The target is the ChsH2 C-terminal OB-fold domain-containing protein from Sphingomonadales.

Target sequence: MGASAIAQGLFRETPEPTLIGGRNRDTGRIVFPCPDDAARWEPIDLPRRGTLWSWTVQRFRPKSPPYIGPEAFTPFAIGYVELPGATIVETQIVGADFDSLTIGMAMDLVTTDFAIATNGDAIRLYAFTPATEA

Starting minibinder: MEDALAYFRSLLRNAPSLARKGESIREYLHRQFQEYLEKHGDEDYEDARDAFRAVIDEFERQRR

Predicted complex (target, then binder):
Amino acid sequence: MGASAIAQGLFRETPEPTLIGGRNRDTGRIVFPCPDDAARWEPIDLPRRGTLWSWTVQRFRPKSPPYIGPEAFTPFAIGYVELPGATIVETQIVGADFDSLTIGMAMDLVTTDFAIATNGDAIRLYAFTPATEA
Amino acid sequence: MEDALAYFRSLLRNAPSLARKGESIREYLHRQFQEYLEKHGDEDYEDARDAFRAVIDEFERQRR
Repeated sequence: MGASAIAQGLFRETPEPTLIGGRNRDTGRIVFPCPDDAARWEPIDLPRRGTLWSWTVQRFRPKSPPYIGPEAFTPFAIGYVELPGATIVETQIVGADFDSLTIGMAMDLVTTDFAIATNGDAIRLYAFTPATEA
Repeated sequence: MEDALAYFRSLLRNAPSLARKGESIREYLHRQFQEYLEKHGDEDYEDARDAFRAVIDEFERQRR
């Protein structure tokens, strides 16, 4: 499944990477992704910087859905990033050694190559990386 | 295999009593998640992640 098709409701890459969450019109609760119910949920841009709430390393080849990357599996980090005033999102972490991850560290939103389509094109998705500024 | 959701909910409920000195509830839940994954192989990984996400959501709601 191409990142562009999936991305229509999840994020945009221009003018800068931004996640699209939902705010409940009645309660003000914020979730990600935005539910497909415009009567109840207003799409909103989420903050682009957050803090690492928790993480894990995916050390096993994913079983569901079928893994579509190279035959050689490489472990990768999954993080739970708290976006201030919004919500905690589950995301891939890129650009960091696993042993450098600490609770509370600043994380910036980026986009990355998530997978390779059967035609060889990169499938794009959102991710977070350690922030480079204080 | 136990119901991962029930297990992680019990961790949240018991965290104030079982967290180590200086360990926040977030740090306790993180440590327990890591230990759970180390003990349970790849067969339980996806269920554990789903359960942990649900407990994070519960934790957020309780803070309000």

All structures and effects of edits described here were computed, not measured.

Trial 1 was L29F/D42E/Y45L, predicted to leave the binder about as potent as the starting design. Binder position 42 lost its salt bridge to target Lys63, and position 45 its hydrogen bond to target Gln58. Meanwhile, Phe29 settled against target Trp53 and new polar contacts formed elsewhere, so gains may have offset losses. The starting design remained the incumbent.

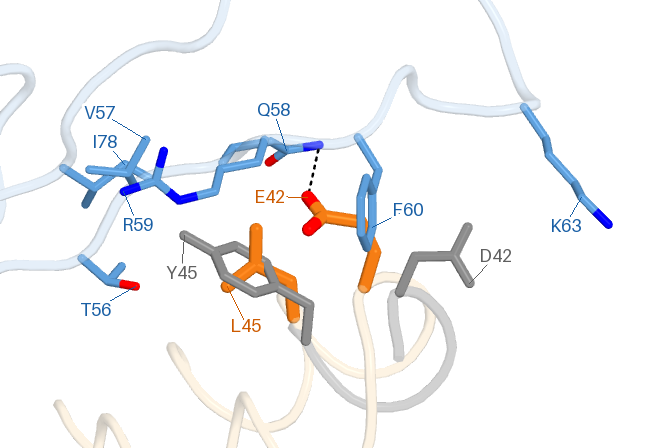
D42E/Y45L near target Gln58, Phe60 and Lys63, with old side chains in gray, new ones in orange and target residues in blue. In every panel, a dashed line is a polar contact in that particular model; the text goes by what most predictions agree on, which may be fewer bonds.

With E27K/Q34R/F59L in trial 2, the binder was expected to bind less strongly. The variant could not be placed reliably on the target. Binder Gln34 had hydrogen-bonded to the backbone of target Trp55, and binder Phe59 had rested on target Trp53; disturbing either could have contributed.

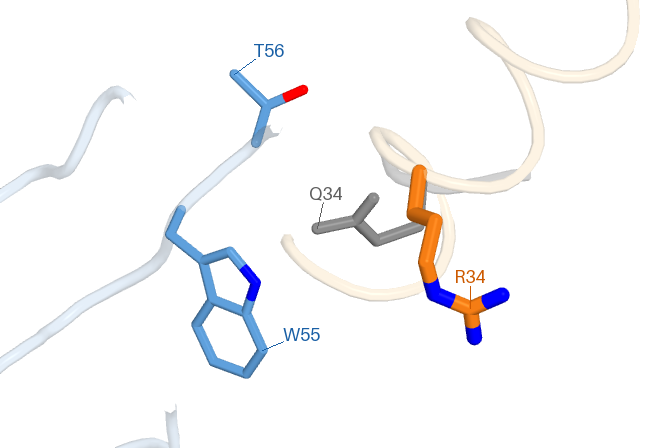
Q34R, overlaid on the earlier design's pose, near target Trp55 and Thr56.

I'd call E46G, in trial 3, neutral for predicted binding. Binder Glu46 had hydrogen-bonded to the backbone of target Ser64, whereas glycine made no lasting contact, suggesting that the bond was worth little.

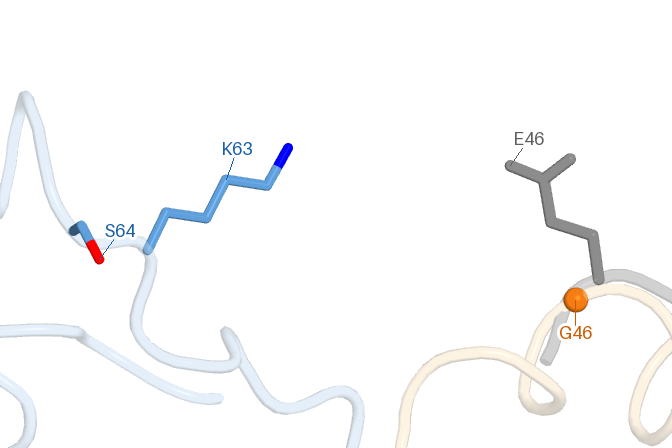
E46G beside target Lys63 and Ser64.

For E60Y in trial 4, the prediction was essentially unaltered binding. The edit removed a negative charge near target Glu82 and laid a ring against that residue and target Thr87. Relieving repulsion sounds useful, but neither this nor new contacts from binder Tyr45 and Arg49 brought a clear benefit.

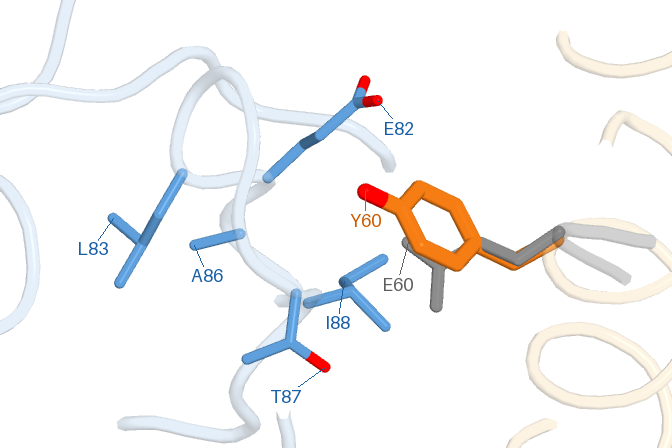
E60Y near target Glu82, Thr87 and Ile88.

Trial 5, R26I, left the modelled binder about equally potent. Binder Arg26 had touched target Trp53 and Ile103, while the shorter isoleucine reached only the tryptophan. Binder Leu29 also came into contact with that ring, perhaps compensating.

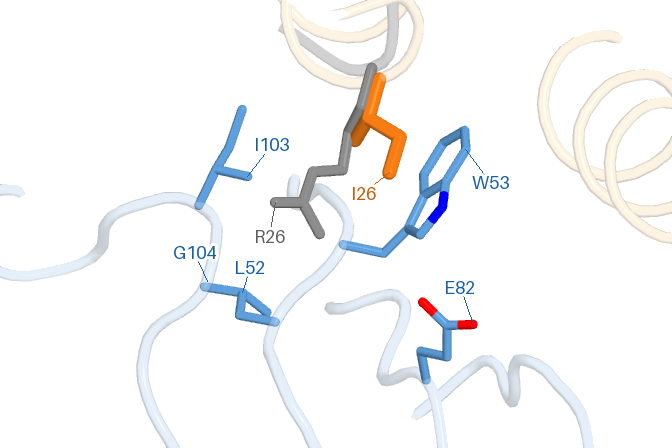
R26I beside target Trp53 and Ile103.

Edited by E46D in trial 6, the binder was predicted to bind about as strongly. Aspartate kept the charge but lost the backbone bond to target Ser64, which again looked dispensable.

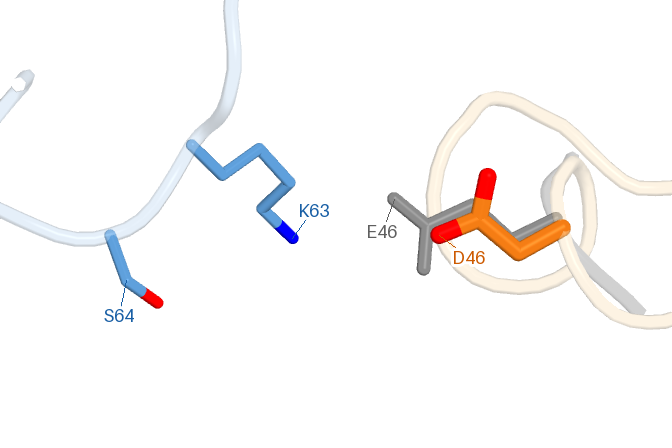
E46D near target Lys63 and Ser64.

I'd call trial 7, Y45R/F52L/E60F, a predicted loser. No dependable bound arrangement emerged. The edits removed two binder rings, Tyr45 from target Thr56 and Gln58, and Phe52 from target Ser54 and Tyr80. Lost packing was a plausible cause, though no single edit could be blamed.

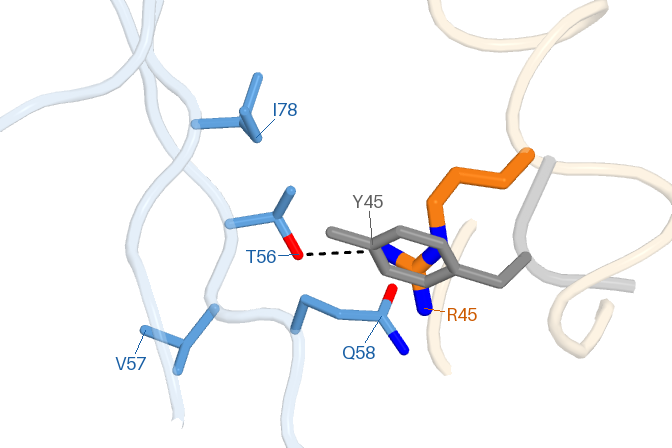
Y45R near target Thr56, Gln58 and Ile78.

For R53L in trial 8, the computed result was greatly improved binding. Binder Arg53 had formed a salt bridge with target Glu90; leucine instead nestled against target Tyr80 and Ile88. These strand residues offer a hydrophobic surface, and covering it was probably worth more than an ion pair competing with water. Elsewhere, binder Leu29 met target Trp53 and binder Asp57 paired with target Arg29, although binder Asp50 came near the like-charged target Glu90. This variant became the incumbent.

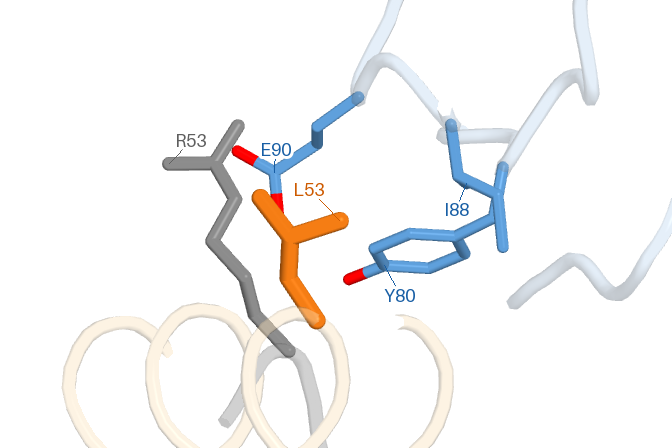
R53L among target Tyr80, Ile88 and Glu90.

Trial 9 added Y45Q, predicted to render the binder more potent. Binder Tyr45, in the third helix, had lain against target Thr56 and Gln58, while glutamine held no persistent contact. The contacts did not explain the gain. Y45Q was carried forward with R53L.

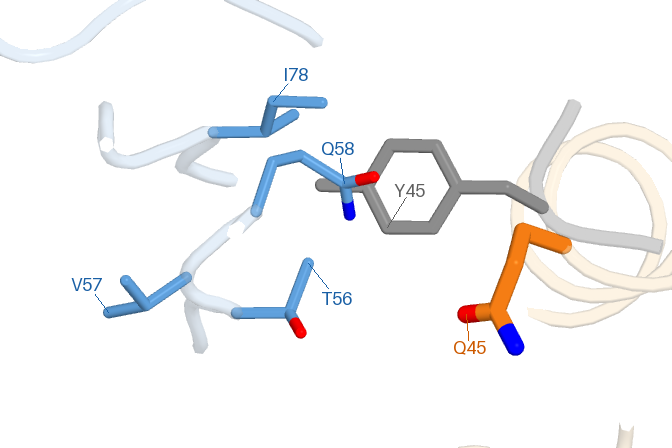
Y45Q near target Thr56 and Gln58.

With E27T/Q34A/R61K in trial 10, the binder was expected to bind far less strongly. Its placement was too uncertain to read new contacts. In the incumbent, Glu27 had touched target Ile103, Gln34 had bonded to the backbone of target Trp55, and Arg61 had bonded to target Thr87 and the backbone of target Ile30. Alanine cannot replace glutamine's side-chain hydrogen bond, but that edit was not isolated.

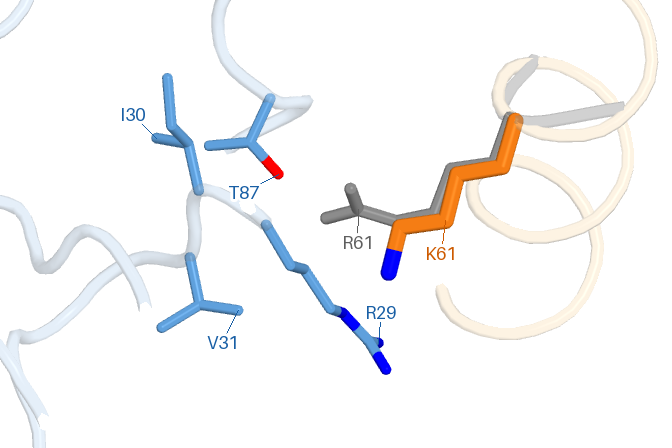
R61K, overlaid on the earlier design's pose, near target Arg29, Ile30 and Thr87.

I'd call E27D/F52Y/R64F, in trial 11, a heavy loser for predicted binding. Binder Tyr52 gained a hydrogen bond to target Ser54 but lost phenylalanine's contact with target Trp53. In the binder's second helix, Asp27 only grazed target Ile103, Leu29 left target Trp53, and His30 lost its packing against target Ser54. Binder Phe64 found no stable partner. The new bond apparently could not pay for the looser fit.

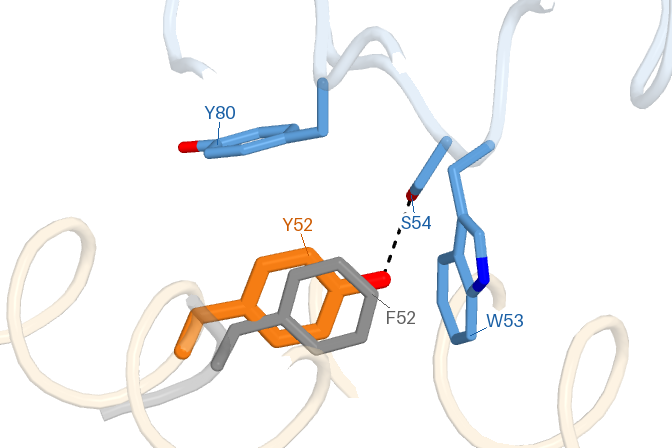
F52Y among target Trp53, Ser54 and Tyr80.

For R26K/D57Q/F59Y in trial 12, the prediction was improved binding. Binder Lys26 still lay against target Trp53 and Ile103, and binder Tyr59 kept a ring on that tryptophan. Binder position 57 traded its salt bridge with target Arg29 for a hydrogen bond to the backbone of target Ile88, while binder Arg61 lost its hydrogen bonds. The backbone bond may have seated the helix better, but the credit could not be divided. All three edits joined the incumbent.

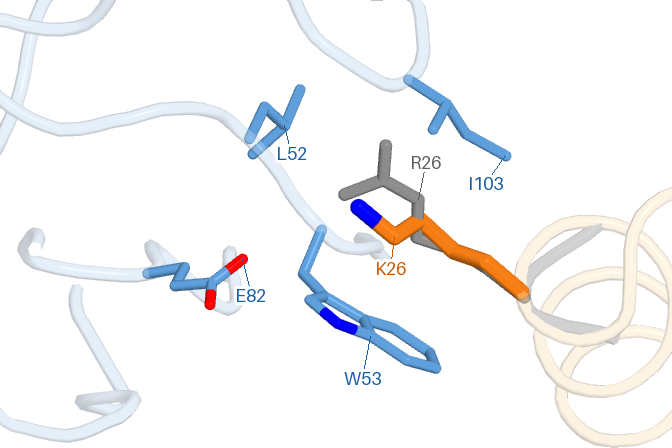
R26K near target Trp53, Glu82 and Ile103.

Trial 13, L37Q, left predicted potency about equal to the incumbent's. Both side chains leaned on target Thr56, suggesting that this second-helix position did not need to be hydrophobic. Leucine stayed.

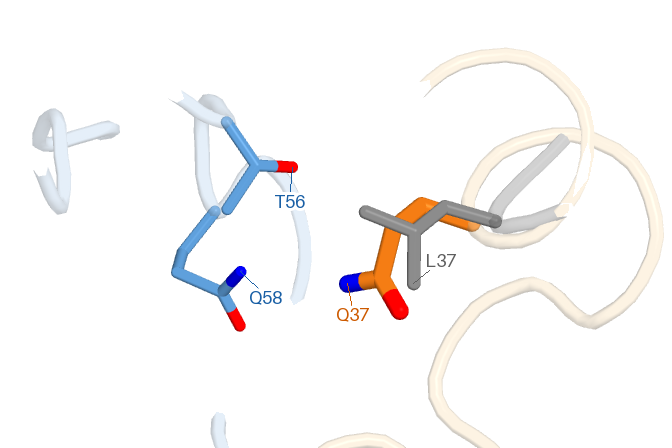
L37Q beside target Thr56 and Gln58.

Edited by Q45E/I56A/E60T in trial 14, the binder was predicted to bind much less strongly. Binder Ile56 had spanned target Trp53, Tyr80 and Ile88, whereas alanine reached only the tryptophan. Binder Glu60 had hydrogen-bonded to that tryptophan and pressed against it and target Glu82 and Ile88; threonine hardly reached them. Shrinking both side chains probably underfilled the interface, outweighing a new hydrogen bond from binder Glu45 to target Gln58.

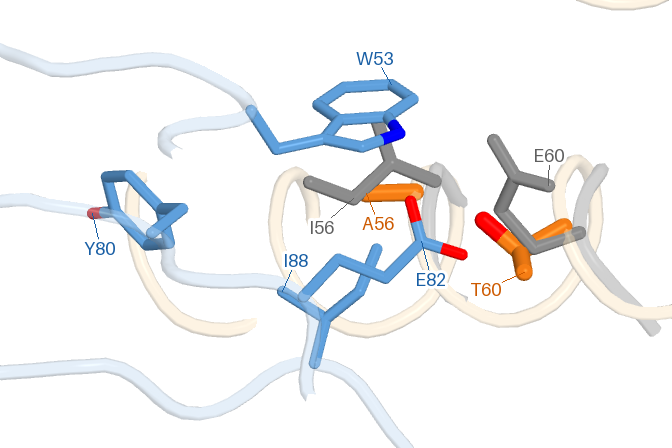
I56A/E60T facing target Trp53, Tyr80, Glu82 and Ile88.

I'd call trial 15, L53I, neutral for modelled binding. Isoleucine kept the contacts with target Tyr80 and Ile88 and added target Val89 and Glu90, while binder Asp50 no longer sat near that glutamate. Either aliphatic side chain seemed to cover the patch adequately, and leucine was retained.

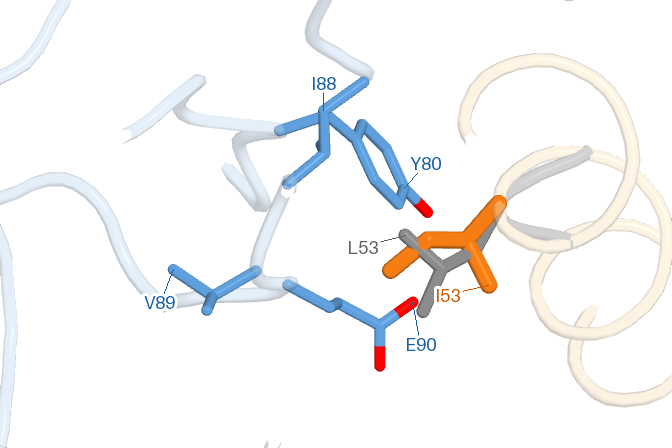
L53I against target Tyr80, Ile88, Val89 and Glu90.

For L29V/F52W/R61L in trial 16, computed binding was roughly unaltered. Binder Val29 still touched target Trp53. Binder Trp52 hydrogen-bonded to target Ser54 and, unlike the earlier tyrosine, preserved all of phenylalanine's contacts. Binder Leu61 replaced a like-charge encounter with target Arg29 with packing. The contacts did not explain why these changes brought no gain, and the incumbent stood.

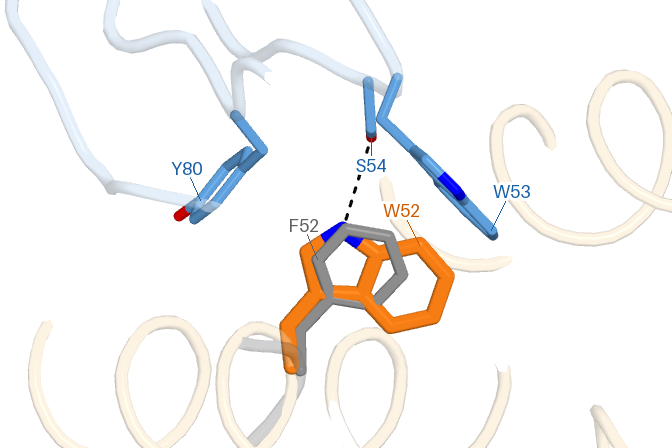
F52W among target Trp53, Ser54 and Tyr80.

The best design came from trial 12, carried R26K/Y45Q/R53L/D57Q/F59Y, and was predicted to bind far better than the start.

Final sequence: MEDALAYFRSLLRNAPSLARKGESIKEYLHRQFQEYLEKHGDEDQEDARDAFLAVIQEYERQRR

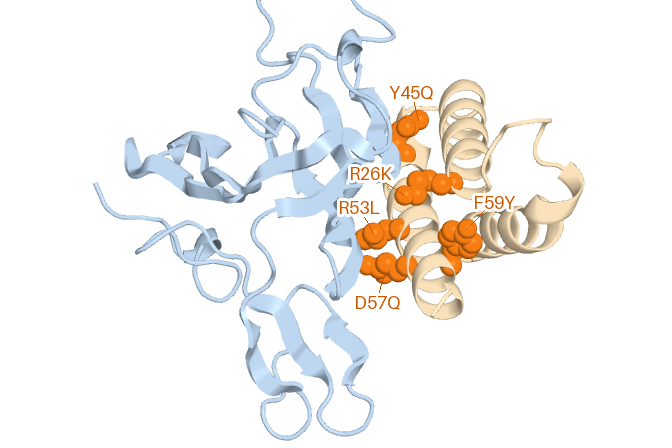
The final complex, with the target in pale blue, the binder in pale orange and side chains that differ from the start as orange spheres.

Overall, the predictions favored covering target Trp53, Tyr80 and Ile88 with substantial hydrophobic side chains from the binder's third helix. The clearest evidence was for leucine or isoleucine over arginine at binder position 53. Around it, the better designs had phenylalanine or tryptophan at 52, isoleucine at 56 and an aromatic ring at 59, supported by binder Leu29 and Phe33. Polar contacts bordered this patch: binder His30 to target Ser54, binder Gln34 and Gln57 to the target backbone, binder Arg49 to target Glu90, and binder Glu60 to target Trp53. Glutamine was favored over tyrosine at binder position 45, while 37 and 46 tolerated the edits tried.

The predictions argued against combinations that shrank binder residues 52, 56 or 59 or replaced Gln34, and against the one containing Tyr52, though none of those edits was tested alone. They favored preserving the central packing over adding a hydrogen bond or salt bridge at its expense.